Biochemist: The target is a Bacteroidota protein annotated as a nuclear pore complex subunit.

Target sequence: MKDFVLEKTVKTPYVNCDSKSGVIKIIGRSIPENPEEFYLSIFDWIDKYFENPQKETTVNVQLEYINSGSSKFIMELFQRLQDYHDKGFLSKINWYYEEDDEAVLELGKHYQSMINIPFKLIEIY

Starting nanobody, numbered sequentially rather than by an antibody scheme: QVQLVESGGGSVQPGESLRLSCQASGRISDFLYTAWYRQAPGKQRELVARIFFFNRTNYGDSAWGRFTISRDNTRNTVYLQMTSLNVEDTAVYYCNGGIFRGSRTIKVVDYWGRGTQVTVSS

The two are predicted to dock like this:
Amino acid sequence: MKDFVLEKTVKTPYVNCDSKSGVIKIIGRSIPENPEEFYLSIFDWIDKYFENPQKETTVNVQLEYINSGSSKFIMELFQRLQDYHDKGFLSKINWYYEEDDEAVLELGKHYQSMINIPFKLIEIY
Amino acid sequence: QVQLVESGGGSVQPGESLRLSCQASGRISDFLYTAWYRQAPGKQRELVARIFFFNRTNYGDSAWGRFTISRDNTRNTVYLQMTSLNVEDTAVYYCNGGIFRGSRTIKVVDYWGRGTQVTVSS
């Protein structure tokens, strides 16, 4: 299984999908002009990874900015993980927010309220 | 400001079908989700069905495989197809939609229609 890495840009987050550890990281700003093109590559990797996944898969999300286009794809990402979790492929989500960032915290709470797998809100300093 | 306007309610006999429609004034494809809720007299408002941008759906316990939510982005409309209706389905049905507001104002804003009455009686 080939790992998947996208470097951070002004408009798109750093992405690291590591098949050996089962750890997925999405870190930065998500304001792409074409969010479908950006996120579908991540979904394709995830679907392939879950053909032979690690015992537990962890998705770490730390976003400074997110637009409405991206928010829909982030929801789909989480729901895709929930589908695999319901099939017995254990998955969990960590949502990181900075201490003073009420907006990112409230967005994380909103996602958490709609997702039925382990979903932690983690403050960072 | 987005408006959501329900239609298709009315009175039917048990066992009959109805299709509810919800028309949005903005682009329904901009919504993170759209949904149908209902509220019977003396009860709390409850989720009937929700459809997300990628067509994933959630159904409340009340739907029992009898109701189907769908979305037509070209008509800016969300539908609730209700079949095998019974008197317990009598309620006001509300259209709901949530949209994420931009990076500077990070929140989900919920919009609600005024509701349409569905009455099931013999």

Structural biologist: All structures and binding effects here are computed, not measured.

Biochemist: Does Y33V, in the binder's CDR1, damage binding?

Structural biologist: It doesn't; predicted binding is stable. Tyr33 rests against target His110 and Met114, while valine only grazes Met114. Binder Phe100 picks up His110, perhaps compensating, though it leaves target Ser68. The starting design remains our reference, the best so far.

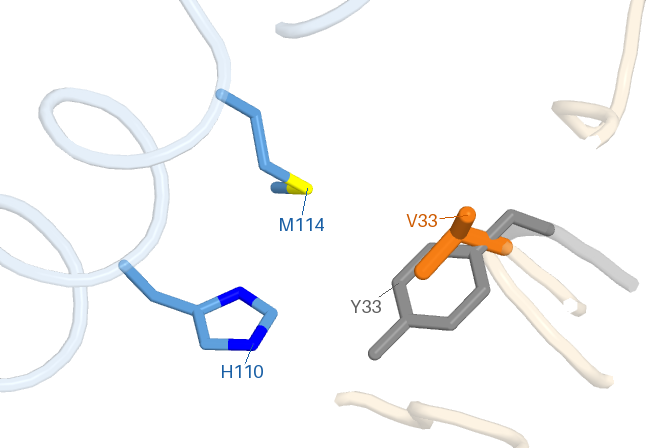
Y33V, with the old side chain gray, the new one orange, and target His110 and Met114 blue. Throughout, dashed lines are the polar contacts of just the one model drawn; some don't hold up in repeat predictions, and the text doesn't count them.

Biochemist: Does the neighboring L32V mutant show enhanced affinity?

Structural biologist: No, predicted affinity is comparable, so the reference stays. Valine touches target Lys72 and Met75 as leucine does, suggesting that leucine's extra carbon adds little.

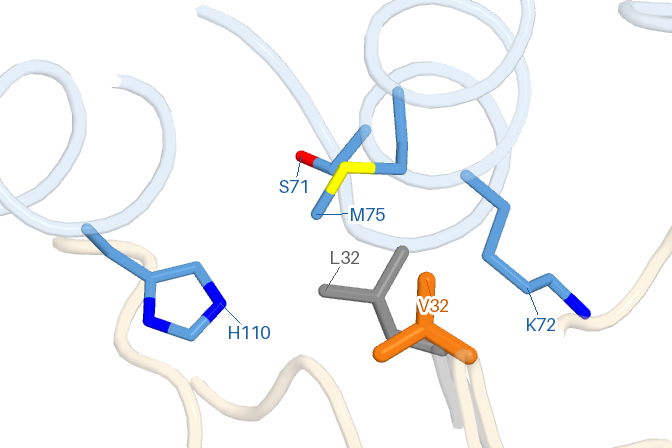
L32V beside target Ser71, Lys72, Met75 and His110.

Biochemist: Rank L32E against the reference: which binds more strongly?

Structural biologist: The mutant is predicted to be stronger, and becomes the reference. Glutamate leaves target Lys72 and Met75 to lie against His110 and hydrogen-bond with it, which neither leucine's nor valine's side chain can do. Binder Phe100 also gains target Lys72 and His110, and binder Ile106 gains target Asn67, so the benefit may be distributed.

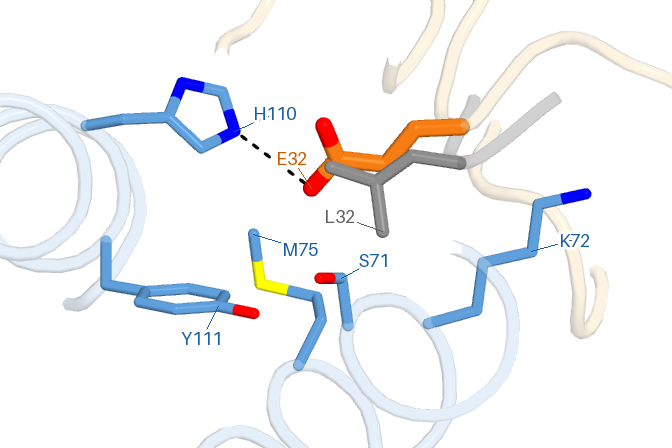
L32E among target Lys72, Met75, His110 and Tyr111.

Biochemist: What would you expect I106V, in CDR3, to do to binding?

Structural biologist: Probably strengthen it, according to the predictions, so it carries forward. Valine keeps isoleucine's contacts with target Asn67 and Ser68 and adds a backbone-to-backbone hydrogen bond with Ile66. Binder Thr105 now bonds to the target's Glu64 backbone and touches its Val104. A smaller side chain may let the two loops settle together.

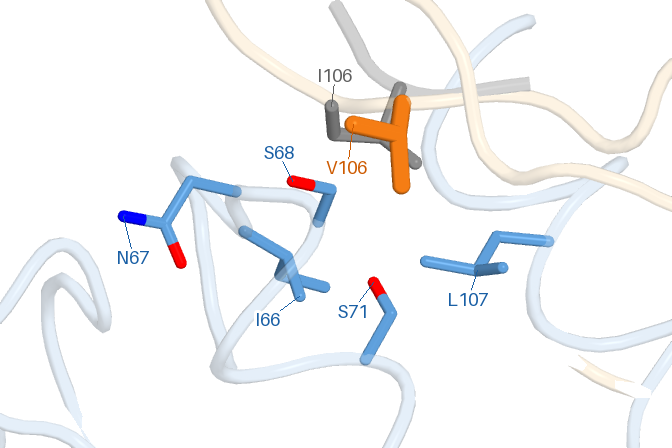
I106V near target Ile66, Asn67 and Ser68.

Biochemist: How does E32F change affinity?

Structural biologist: It lowers the computed affinity, so glutamate stays. In this reference's model, Glu32 merely brushes target Met75, making its His110 bond uncertain. Phenylalanine lies against target Met75 and Met114, but binder Tyr33 and Phe100 both lose His110. The bulky ring may unsettle its neighbors.

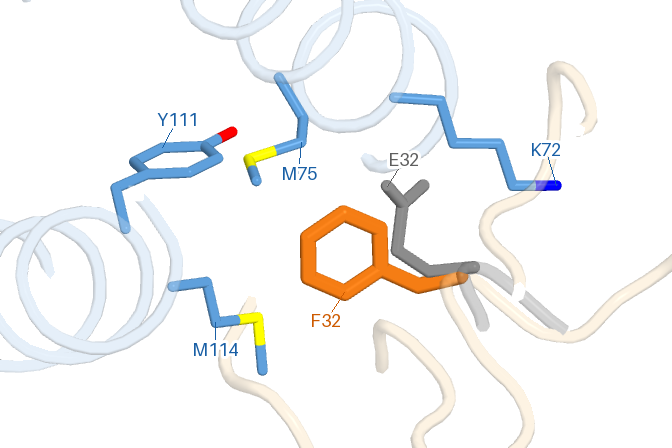
E32F with target Lys72, Met75, Tyr111 and Met114.

Biochemist: Assess whether R50K, in CDR2, damages binding.

Structural biologist: It does; predicted binding suffers, and we keep arginine. Arg50 leans on target Met114, which lysine scarcely reaches. Both are positive, so arginine's length or flat guanidinium group may be what matters.

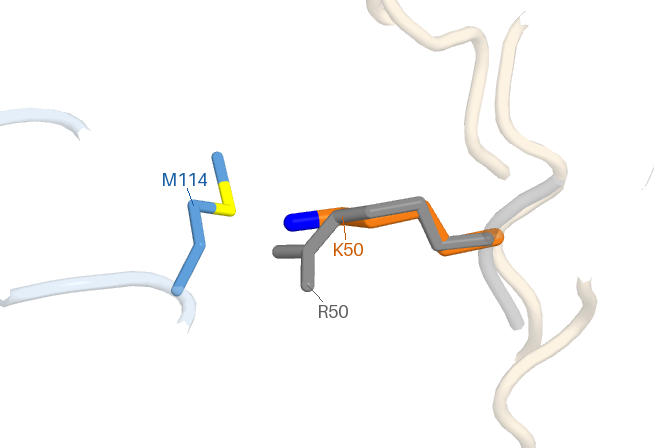
R50K beside target Met114.

Biochemist: Does F100I, in CDR3, enhance affinity over the reference?

Structural biologist: No, modelled affinity is diminished, and the mutation is dropped. Phe100 spans target Ser68, Ser71, Lys72, Leu107 and His110; isoleucine retains only Ser71. Binder Thr105 also loses its bond to target Glu64, although binder Ser29 gains one to Lys72. Isoleucine's shape may fit poorly against these helices.

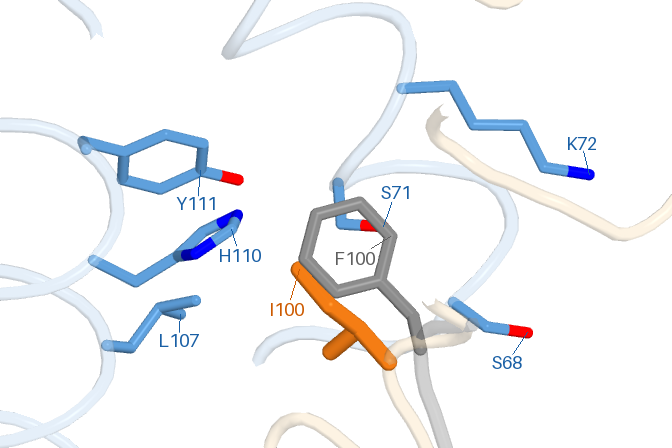
F100I among target Ser68, Ser71, Lys72, Leu107 and His110.

Biochemist: Which binds more strongly, Y33D or the reference?

Structural biologist: The reference, by prediction. Aspartate gives up target His110 and hardly meets Met114. Valine sheds the same contacts harmlessly in the starting design, so the cost may come from placing a charge near the methionine, or beside the binder's now acidic position 32.

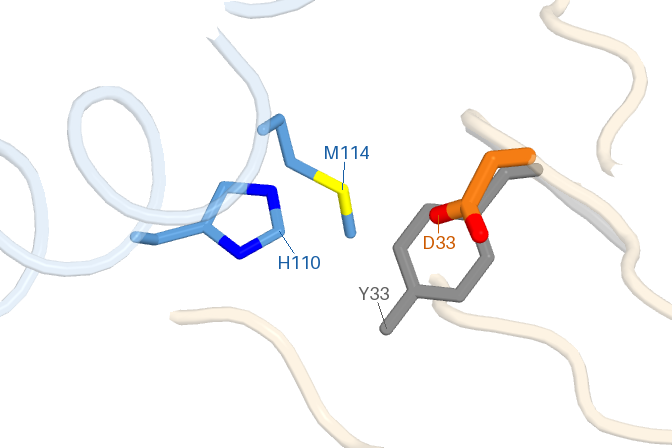
Y33D facing target His110 and Met114.

Biochemist: What should F100L do to binding strength, if anything?

Structural biologist: It is expected to strengthen it, and this mutant becomes the reference. Leucine holds target Ser68, Ser71 and Lys72 while releasing Leu107 and His110, and binder Thr105 gains a hydrogen bond to the target's Ile66 backbone. The ring thus seems dispensable. Leucine branches farther from the backbone than isoleucine, which may suit the loop better.

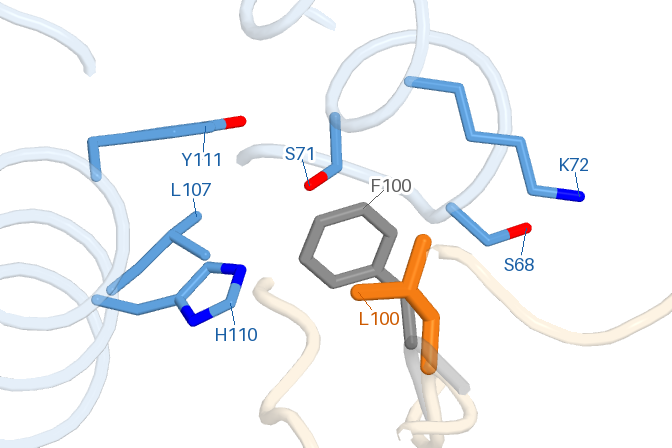
F100L with target Ser68, Ser71, Lys72, Leu107 and His110.

Biochemist: How does R56K, in CDR2, affect affinity?

Structural biologist: Predicted affinity falls, so arginine stays. Arg56 forms salt bridges with target Glu76 and Asp83, despite the target's Arg80 nearby. Lysine keeps the Asp83 bridge and hydrogen-bonds to target Gln79, but loses Glu76. Arginine's broad charged tip probably spans the two acids better.

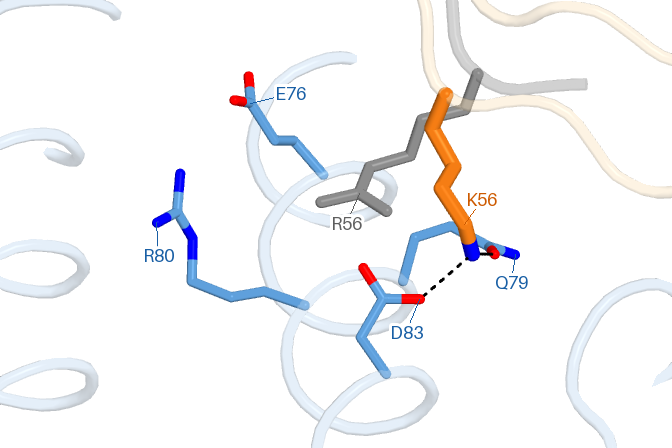
R56K near target Glu76, Gln79, Arg80 and Asp83.

Biochemist: Does T105R, in CDR3, harm binding?

Structural biologist: It does; computed binding suffers, and threonine is retained. Thr105 hydrogen-bonds to the target backbone at Glu64 and Ile66 and touches target Ala103 and Val104. Arginine keeps Ala103 and gains a salt bridge with target Asp101, but forfeits both bonds, while binder Leu100 loses target Ser68 and Lys72. The new charge pair apparently cannot repay that.

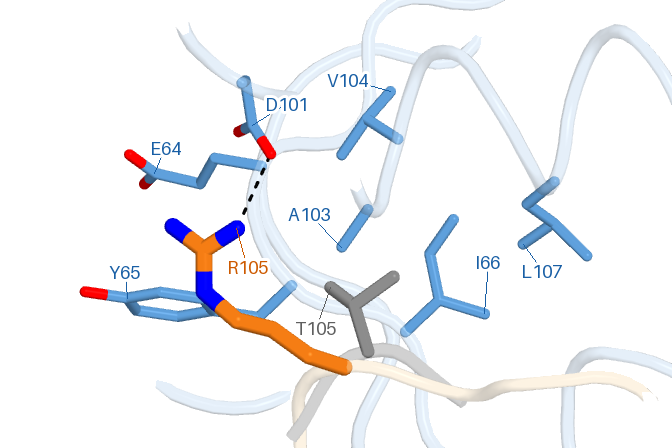
T105R among target Glu64, Ile66, Asp101, Ala103 and Val104.

Biochemist: Is affinity enhanced by F53W, in CDR2?

Structural biologist: No, it is predicted to diminish, leaving the reference unchanged. Tryptophan keeps phenylalanine's contact with target Lys72, bonds to its backbone and reaches Phe73. However, binder Phe54 shifts from target Lys72 and Phe73 to Met75 and Gln79, and binder Arg56 loses packing against target Glu76. That rearrangement may outweigh the local gains.

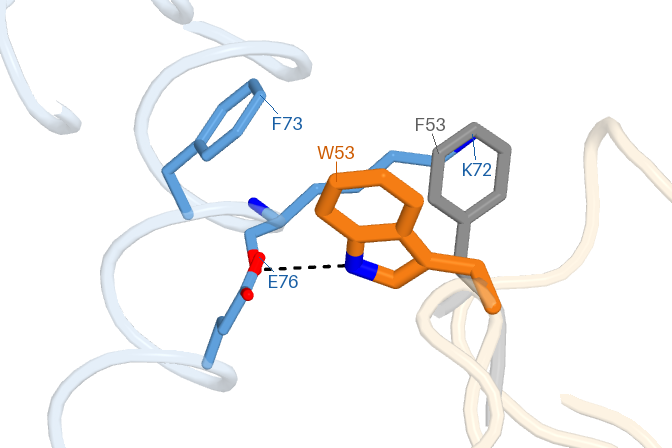
F53W beside target Lys72, Phe73 and Glu76.

Biochemist: Rank T105P against the reference.

Structural biologist: The reference is predicted to bind far more strongly. Proline loses threonine's bonds to target Glu64 and Ile66 and only skims Ala103. Binder Arg104 loses its backbone bond to Ile66 as well. Proline donates no hydrogen bonds and restricts the backbone, so it plausibly disrupts the pairing of the loops.

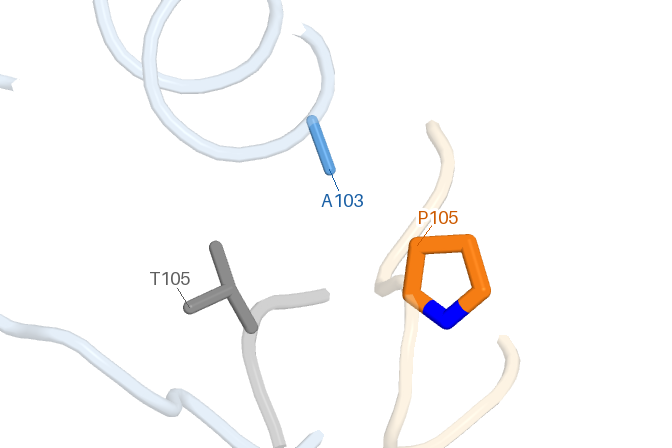
T105P near target Ala103, with the old binder laid onto the new pose.

Biochemist: What would you expect from R104M, next door in the binder?

Structural biologist: Probably nothing; computed binding is about the same, and the reference stands. Both residues lie against target Tyr65 and share a backbone bond with Ile66, so the charge seems unnecessary.

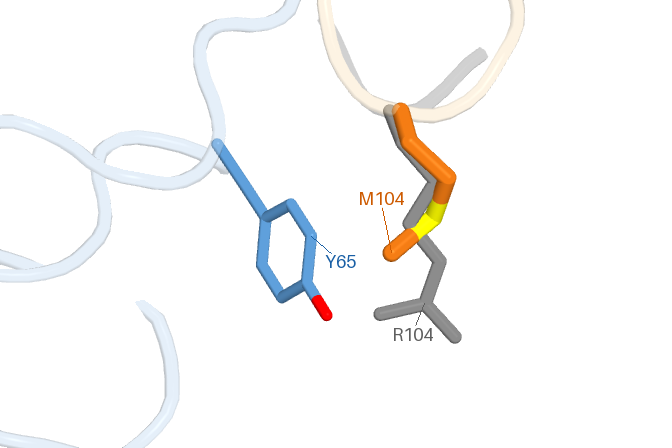
R104M alongside target Tyr65.

Biochemist: How does F54Y, in CDR2, change affinity?

Structural biologist: It lowers predicted affinity, so phenylalanine stays. Tyrosine keeps target Phe73 and Glu76 but loses Lys72, and binder Arg56 again loses packing against Glu76. Accommodating the hydroxyl may displace the ring.

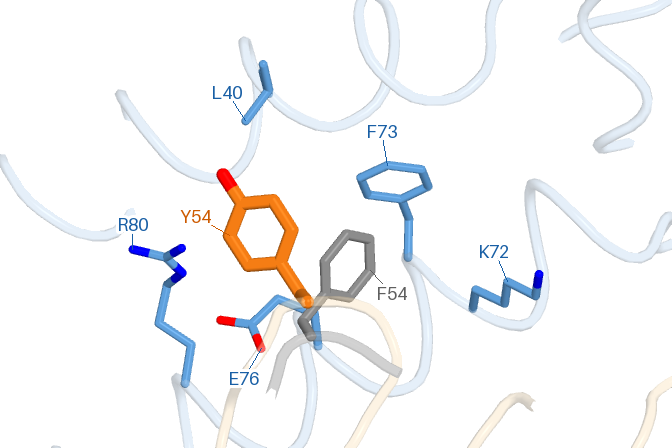
F54Y among target Leu40, Lys72, Phe73, Glu76 and Arg80.

Biochemist: Assess whether R50F damages binding.

Structural biologist: It does; modelled binding weakens, and the mutation is discarded. Phenylalanine contacts target Met114 as arginine does, so the contacts don't explain the difference.

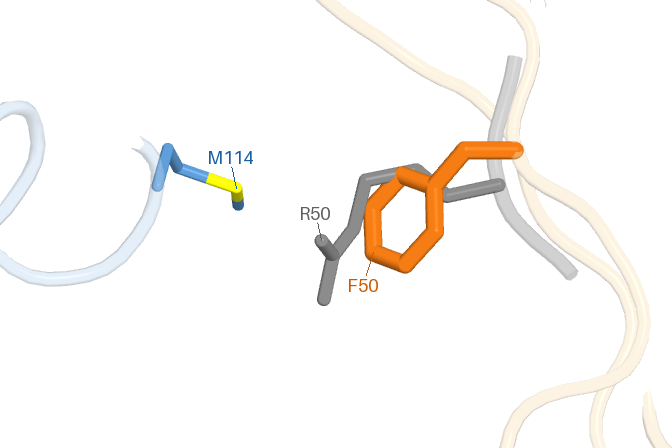
R50F next to target Met114.

Biochemist: Which design is best overall?

Structural biologist: L32E/F100L/I106V. It is predicted to bind far better than the starting nanobody, with moderate confidence in the modelled interface.

Its sequence: QVQLVESGGGSVQPGESLRLSCQASGRISDFEYTAWYRQAPGKQRELVARIFFFNRTNYGDSAWGRFTISRDNTRNTVYLQMTSLNVEDTAVYYCNGGILRGSRTVKVVDYWGRGTQVTVSS

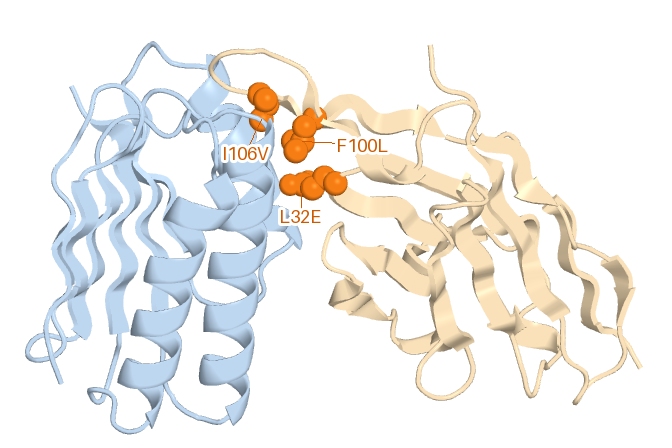
The final complex, with the target pale blue, the binder pale orange and the L32E/F100L/I106V side chains as orange spheres.

Biochemist: What does this target want from a binder?

Structural biologist: The predictions favor a CDR3 that hydrogen-bonds to the target's loop backbone at Glu64 and Ile66 through binder positions 104 to 106. That means threonine at 105 and a compact valine at 106, while 104 accepts arginine or methionine. Leucine at binder position 100 suits the helix bearing target Ser68, Ser71 and Lys72.

In CDR2, they favor phenylalanines at 53 and 54 around target Lys72 and Phe73, arginine at 56 between target Glu76 and Asp83, and arginine at 50 against target Met114. In CDR1, glutamate does best of the residues tried at 32, possibly through target His110. Binder Tyr33 covers His110 and Met114, though valine is tolerated there in the starting design. Binder Phe52 and Val108 also line the interface, but their preferences are untested.

Above all, the predictions argue against proline at binder position 105. They also disfavor arginine there, isoleucine at 100, aspartate at 33, phenylalanine at 32 or 50, lysine at 50 or 56, tryptophan at 53 and tyrosine at 54. Extra bulk that wins local contacts at its neighbors' expense tends to lower predicted binding.